Designing a minibinder against an alanine-rich helical surface

How do you get a grip on a surface made largely of methyl groups? The target here is a nuclear transport factor 2 family protein from Cellvibrionaceae, and the site is a mostly helical stretch rich in alanine, along with glutamates, a tyrosine and some nearby loops. Alanine offers no side-chain hydrogen bonds and little area to bury, while the polar groups around it are costly to strip of water. The structures and outcomes below are all computed predictions, and none has been measured.

The target sequence is: MTPQALVELVTSFYHLFESGNAEAAADLLSEDIEWHNPMPEQIPFGGEYRGRAAVIAYWTELMAALEMGPMEVDQMVAQDDTVVVVGRESSTARSTGKEYQIHWVHLYKITDGKIVYVREYNHTAAMLQAFV

The starting binder, 67 residues long, is: MSKELLLEVLEALLERSKDDEEIVEAIREAIKKVEALDDDDDDDSEDQKERIKEIIIDVAAARAAKR

Here is the predicted structure of the unmutated complex.
């Protein structure tokens, strides 16, 4: 795929996720998707997930724990099979009512028009203060 | 979301919760509710989708409250 086509795929994925259409967003994932979001123990979501159903379960845990604000994409860089996205989000931890604001990085790998690997890199120290 | 996918999502949540009896019980009750939806042909597809979403949210909320 061209770099532009990779960027368009990831852009479509974010649009579907933000619209709340989890099944359509999951259709852009491979069946064997690996999704990684390491988090400290105090944050009630994160870890490693394999398969579409596990990823949907993770997204459900996110929505249960967070009142999510809109995410903003600042930059995308695509090369070979990889897209790296730099962005921002503001969210509120439902358990405490505390807000956090972070910059994040998402790394995607794409094969045959499907996302096969995701790793999130979050400012977990800033997030953690909202959960304590 | 299809019944089959919803059951797979609930199974995934169950696997991650096996050490918590209250969460396991909540997930098993949610699975029973999903199975009952398929045996009830009288529901509108829109009403069925809302019931499925509520079941997922209830399970996720129970997990979040325990962590």
């Amino acid at each position: 795929m061209t770099p532009q086509a990779l960027v368009e795929l990831v852009t479509s994925f974010y649009h579907l996720f933000e619209s709340g259409n989890a099944e359509a967003a999951a259709d852009l994932l491979s069946e064997d998707i690996e999704w990684h979001n390491p988090m400290p123990e105090q944050i009630p979501f994160g870890g490693e997930y394999r398969g579409r159903a596990a990823v949907i379960a993770y997204w459900t845990e996110l929505m249960a724990a967070l009142e999510m604000g809109p995410m903003e994409v600042d930059q995308m860089v695509a090369q070979d099979d990889t897209v790296v996205v730099v962005g921002r989000e503001s969210s509120t931890a439902r358990s405490t009512g505390k807000e956090y604001q972070i910059h994040w990085v998402h790394l995607y790998k794409i094969t045959d028009g499907k996302i096969v690997y995701v790793r999130e890199y979050n400012h977990t120290a800033a997030m953690l203060q909202a959960f304590v | 979301m299809s019944k089959e996918l919803l059951l797979e999502v609930l199974e995934a949540l169950l696997e991650r919760s096996k050490d918590d009896e209250e969460i396991v019980e909540a997930i098993r009750e949610a699975i029973k509710k999903v199975e009952a939806l398929d045996d009830d042909d009288d529901d509108d597809s829109e009403d069925q989708k809302e019931r499925i979403k509520e079941i997922i949210i209830d399970v996720a909320a129970a997990r979040a409250a325990k962590r």

In the starting model, the binder's first helix does much of the touching. Its Leu5, Val9 and Leu13 lie across the target's Ala53, Ile56 and Ala57, with binder Met1 at target Glu23 and binder Arg16 hydrogen bonded to target Tyr49. From the third helix, binder Ala60 rests on target Thr60 and Glu61, and binder Arg63 forms a salt bridge with that glutamate. Each mutant makes one substitution in the binder and is compared with the current lead, the best design so far.

Let's talk about leucine 13 to serine. It is predicted to hurt binding. In the starting design this first-helix leucine covers the target's Ala57, and with serine the model cannot settle on a reliable pose. There are no new contacts to interpret, but a small hydroxyl side chain is plausibly a poor replacement for a hydrocarbon that shields a methyl group from water.

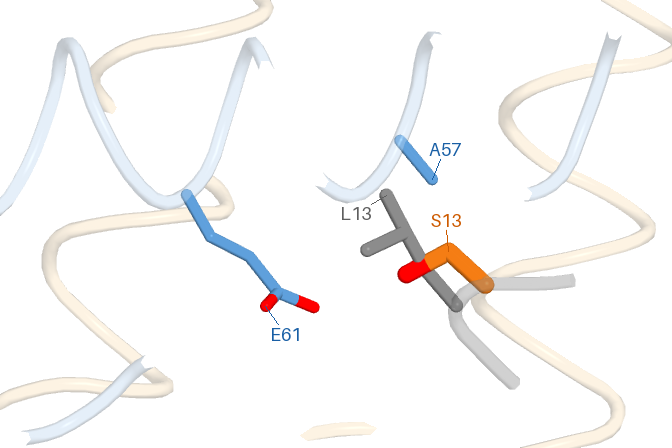
Leucine 13 to serine near target Ala57 and Glu61, with the old side chain in gray, the new one in orange and target residues in blue. Here and below, any dashes link polar atoms that lie close in one sampled model; the text counts only contacts that most of the models share.

Arginine 67 to glutamate has essentially no effect on predicted binding. At the binder's C-terminus, the arginine lies against target Pro44 and donates a hydrogen bond to its backbone. Glutamate keeps the packing and loses the bond. An exposed hydrogen bond at a chain end competes with water, which may be why it is worth so little. The starting design remains the current lead.

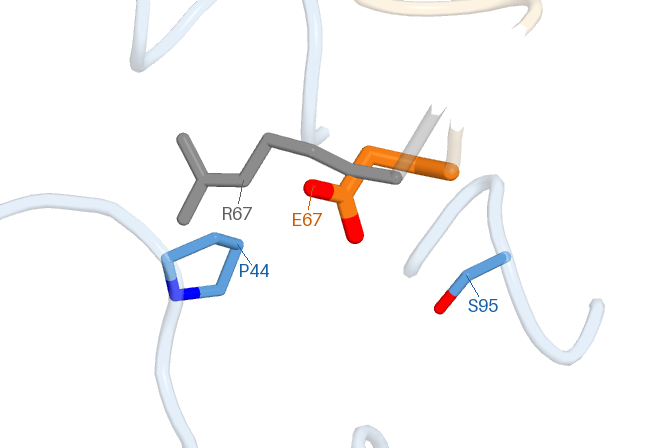
Arginine 67 to glutamate near target Pro44 and Ser95, with the old binder overlaid on the new pose.

After alanine 12 to valine, the predicted affinity is higher. The alanine, on the first helix, only grazes the target's Ala53, Ala54 and Ala57, whereas valine sits properly against Ala54 and Ala57. Farther along, the binder's Ala64 also comes into contact with the target's own Ala64. Where alanine faces alanine, two extra methyl groups seem enough to close the gap. This mutant becomes the current lead.

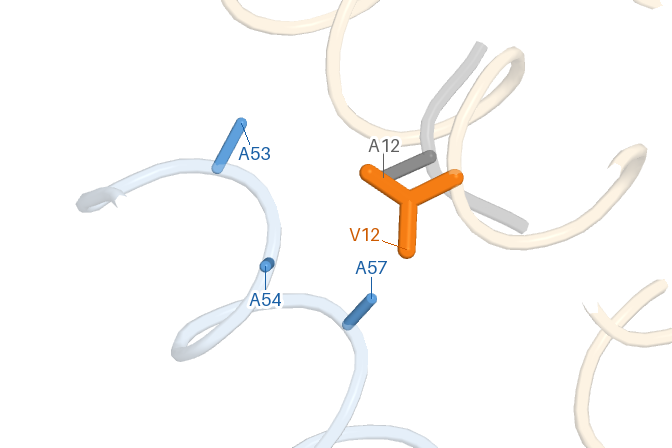
Alanine 12 to valine, with target Ala53, Ala54 and Ala57.

Following valine 12 to phenylalanine, the modelled complex is less stable. The ring keeps valine's contacts with target Ala54 and Ala57 and reaches Tyr49 too, but the binder's Arg16 loses its hydrogen bond to that tyrosine. The likely reading is that alanine underfills this space, while phenylalanine spills into room that a polar neighbor needs. Valine stays.

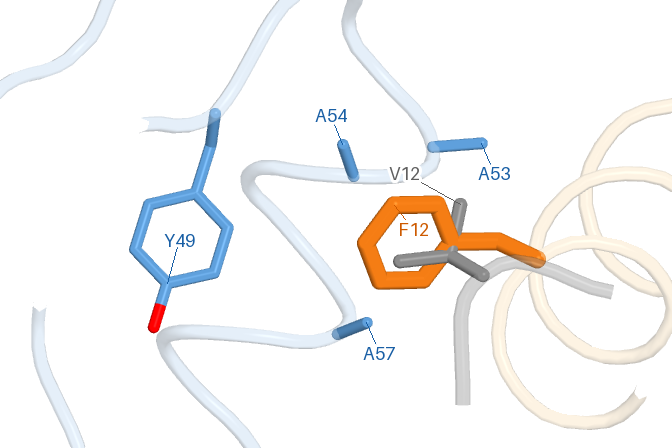
Valine 12 to phenylalanine, with target Tyr49, Ala53, Ala54 and Ala57.

Now take alanine 60 to leucine, on the third helix. It helps predicted binding. The alanine sits on target Thr60, while the leucine reaches target Ala64, and the surrounding contacts rearrange. Binder Leu13 picks up target Thr60 and Glu61, and binder Ile57 meets target Met63. In exchange, binder Arg63 gives up its salt bridge to Glu61, and the contact between the two Ala64 residues goes. Better nonpolar packing across both helices apparently outweighs those losses, and Leu60 joins Val12 in the current lead.

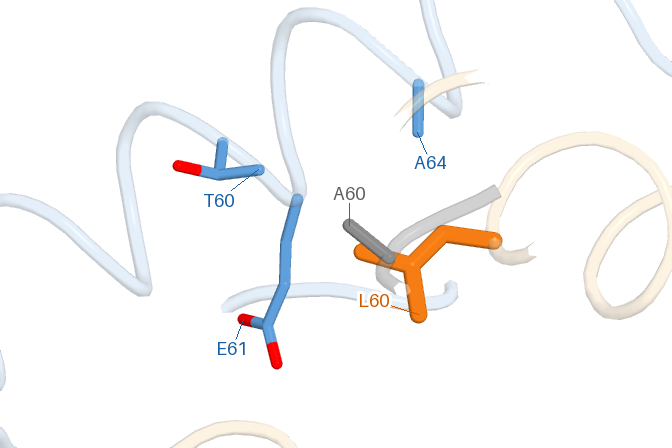
Alanine 60 to leucine, with target Thr60, Glu61 and Ala64.

Alanine 64 to phenylalanine improves binding in the prediction. Near the end of the third helix, the binder's alanine touches only target Pro44. Phenylalanine keeps that contact and extends over the target's Ala64 and Ala65. A flat aromatic face suits proline rings and methyl groups, and here it seems to have room to span the target's loop and helix. The current lead now carries Val12, Leu60 and Phe64.

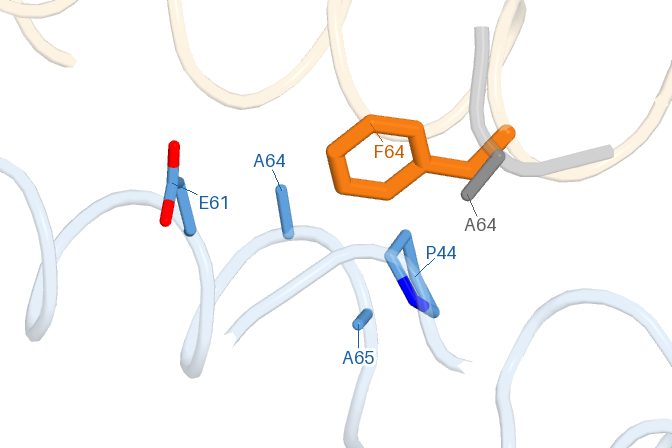
Alanine 64 to phenylalanine, with target Pro44, Glu61, Ala64 and Ala65.

After glutamine 48 to alanine, the computed affinity is about the same. This position is on the third helix, but neither side chain makes lasting contact with the target. Removing the amide takes nothing from the interface and adds nothing, so the current lead is kept.

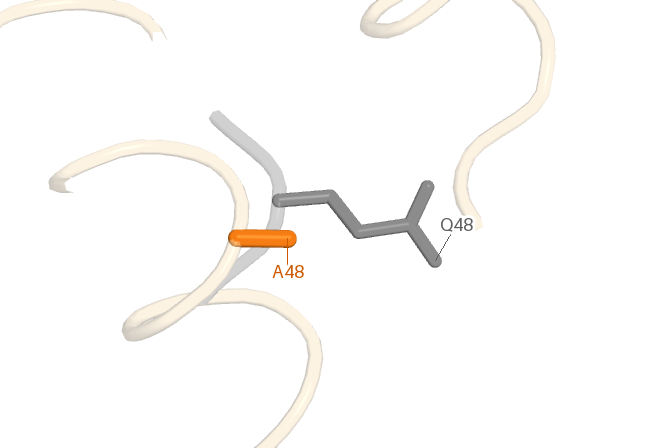
Glutamine 48 to alanine, with no target residue close enough to show.

Following serine 2 to threonine, the complex is predicted to be about equally stable. Both residues merely brush target Glu23 from the binder's N-terminal loop. Threonine's extra methyl finds nothing new to cover, and the substitution is not carried forward.

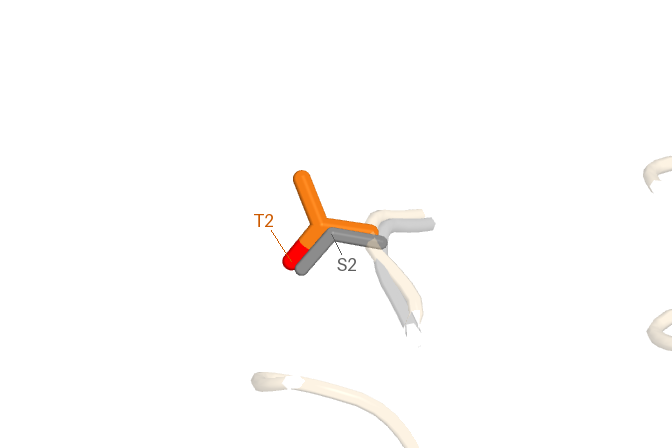
Serine 2 to threonine, with no target residue near enough to draw.

Let's talk about isoleucine 57 to arginine. It hurts modelled binding. In the current lead, this third-helix isoleucine nestles against target Met63 and Ala64. Arginine loses the methionine and only skims the alanine. A long, flexible side chain with a charged tip is probably ill suited to a patch that offers it only nonpolar partners.

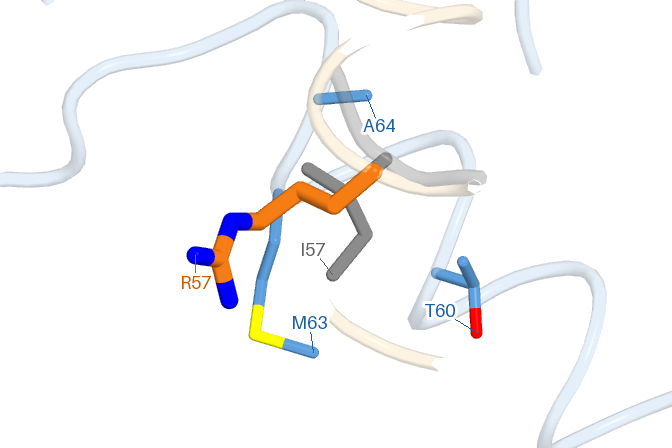
Isoleucine 57 to arginine, with target Thr60, Met63 and Ala64.

Alanine 61 to tryptophan greatly weakens predicted binding. The binder's alanine sits against target Ala64, yet the much larger tryptophan holds no consistent contact at all. Binder Ile57 comes off target Met63 and Ala64, and binder Ala65 leaves target Ser95. Binder Leu60 gains target Thr60 and binder Arg63 regains its salt bridge to Glu61, but these do not make up for it. The pattern suggests that the helices approach too closely here for an indole, so the third helix has to shift.

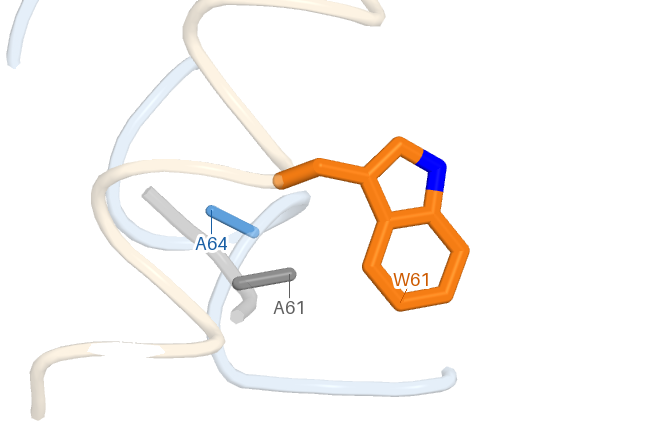
Alanine 61 to tryptophan, with target Ala64.

After leucine 13 to serine, this time in the current lead with its three substitutions, the predicted affinity is much lower. The leucine now spans target Ala57, Thr60 and Glu61, and serine retains only a glancing contact with Ala57. Binder Val12 picks up target Ala53, which is little compensation. Serine loses in both backgrounds, presumably because it leaves the middle of the interface unfilled.

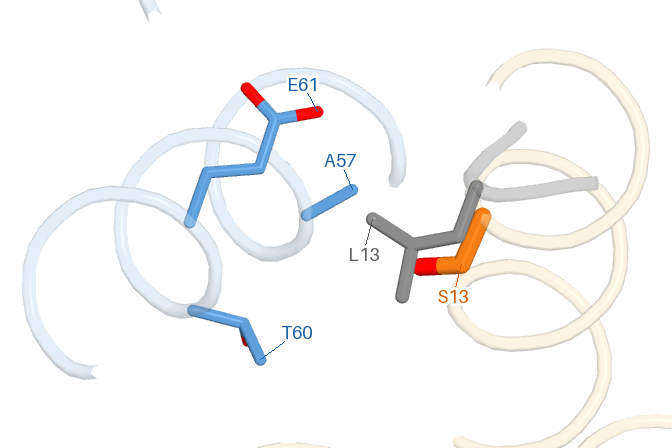
Leucine 13 to serine in the current lead, with target Ala57, Thr60 and Glu61.

Following lysine 49 to glutamine, the computed complex is less stable. Neither residue keeps any contact with the target from this spot on the third helix, so the contacts do not explain the result. Losing a positive charge could matter to the acidic binder's own fold or to long-range electrostatics, but that is a guess. Lysine stays.

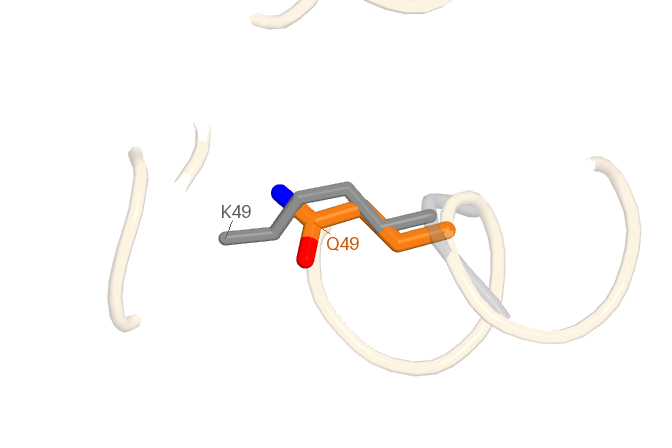
Lysine 49 to glutamine, with no target residue close enough to show.

Next, consider arginine 16 to histidine. It badly hurts predicted binding. In the current lead, this first-helix arginine hydrogen bonds to the target's Gly46 backbone and to Tyr49, lies against Tyr49 and Glu61, and forms a salt bridge with Glu61. With histidine, no dependable pose emerges. Histidine is shorter and mostly uncharged at neutral pH, so it probably cannot tie together the target's loop, strand and helix as the guanidinium group does.

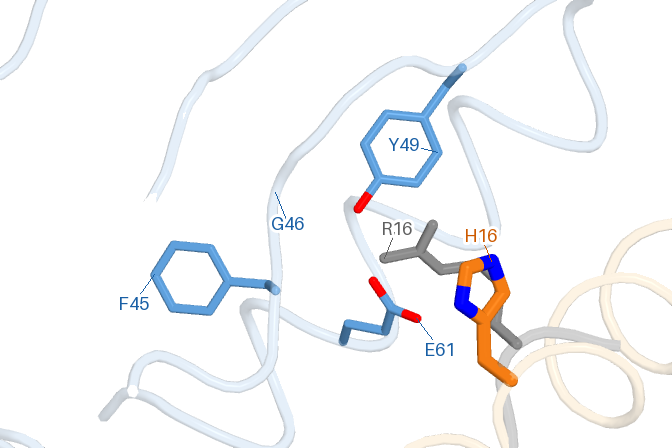
Arginine 16 to histidine, with the mutant overlaid on the earlier design's pose and target Phe45, Gly46, Tyr49 and Glu61 shown.

Isoleucine 57 to aspartate sharply weakens binding in the model. Aspartate keeps neither of isoleucine's contacts with target Met63 and Ala64, and the damage spreads along the third helix. Binder Ala61 loses target Ala64, binder Ala65 loses Ser95, and binder Phe64 trades Pro44 for Arg94. A short carboxylate is expensive to bury against nonpolar groups, which may explain why it fares even worse than arginine.

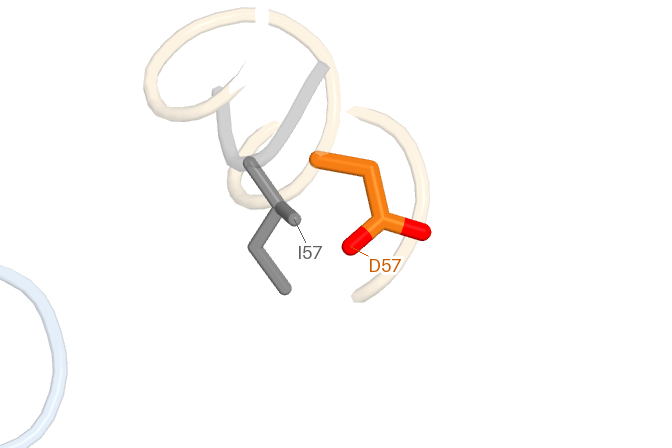
Isoleucine 57 to aspartate, with the old binder overlaid on the new pose and no target residue near enough to draw.

After isoleucine 57 to phenylalanine, the expected affinity is lower. The ring still meets target Met63 and Ala64, as isoleucine does, but binder Leu13 loses target Thr60 and binder Ala65 loses Ser95. Taken with the two charged mutants, this suggests that the position needs the right shape as well as nonpolar character, since a bulkier group seems to loosen the fit elsewhere.

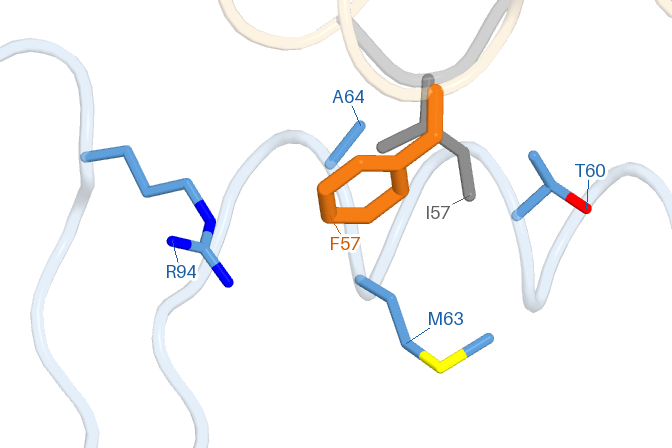
Isoleucine 57 to phenylalanine, with target Thr60, Met63, Ala64 and Arg94.

Following leucine 13 to phenylalanine, the predicted complex is far less stable. Phenylalanine touches the same target residues as leucine, namely Ala57, Thr60 and Glu61, but its neighbors move. Binder Arg16 stops packing against Glu61, binder Ile57 loses Met63, binder Leu5 swaps Ala53 for Glu23, and binder Val12 gains Ala53. If serine is too small and polar for this spot, the rigid ring is apparently too bulky to let both helices seat properly.

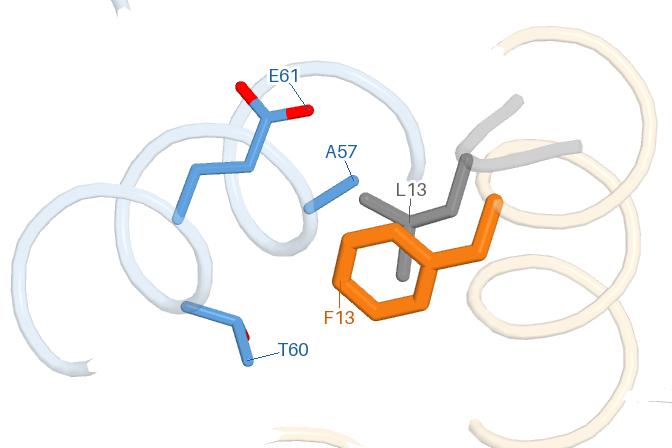
Leucine 13 to phenylalanine, with target Ala57, Thr60 and Glu61.

Let's talk about glutamate 8 to alanine. It doesn't appreciably change predicted binding. Either side chain only just reaches target Ala53 from the first helix, so the carboxylate seems neither to help nor to get in the way. The current lead stands.

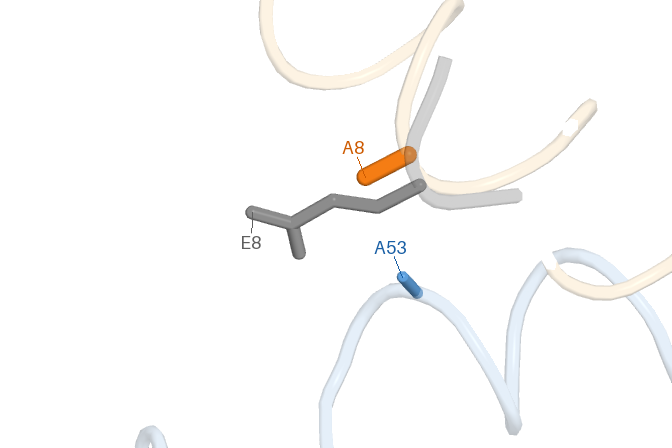
Glutamate 8 to alanine, with target Ala53.

The best design overall combines alanine 12 to valine, alanine 60 to leucine and alanine 64 to phenylalanine. It is predicted to bind far better than the starting design, and its modelled interface is a confident one.

Its sequence is: MSKELLLEVLEVLLERSKDDEEIVEAIREAIKKVEALDDDDDDDSEDQKERIKEIIIDVLAARFAKR

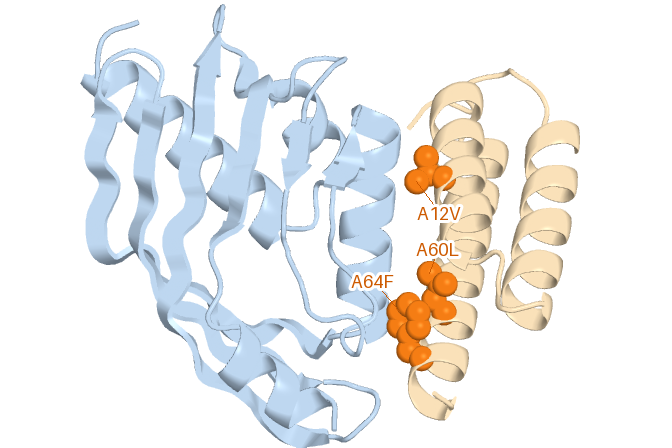
The whole final complex, with the target in pale blue, the binder in pale orange and the side chains that differ from the start as orange spheres.

So what does this target want? The predictions favor a closely fitted nonpolar surface built from two helices. On the binder's first helix, that means valine at 12 over target Ala54 and Ala57, and leucine at 13 over target Ala57, Thr60 and Glu61. Binder Met1, Leu5 and Val9 extend the contact toward target Glu23, Ala53 and Ile56, though none of them is varied here. On the third helix, the predictions favor isoleucine at 57 against target Met63 and Ala64, leucine at 60 and a small residue at 61 around that same alanine, and phenylalanine at 64 reaching target Pro44 and Ala65. The main polar anchor is binder Arg16, which links target Gly46, Tyr49 and Glu61.

The predictions argue against aromatic bulk at binder positions 12, 13, 57 and 61, against serine at 13 or a charge at 57, and against shortening Arg16 to histidine. They also favor keeping binder Lys49, for reasons that are unclear, and are indifferent to the substitutions tried at 2, 8, 48 and 67. The modelled gains all come from enlarging a binder alanine where there appears to be space to fill, without crowding the residues that already fit.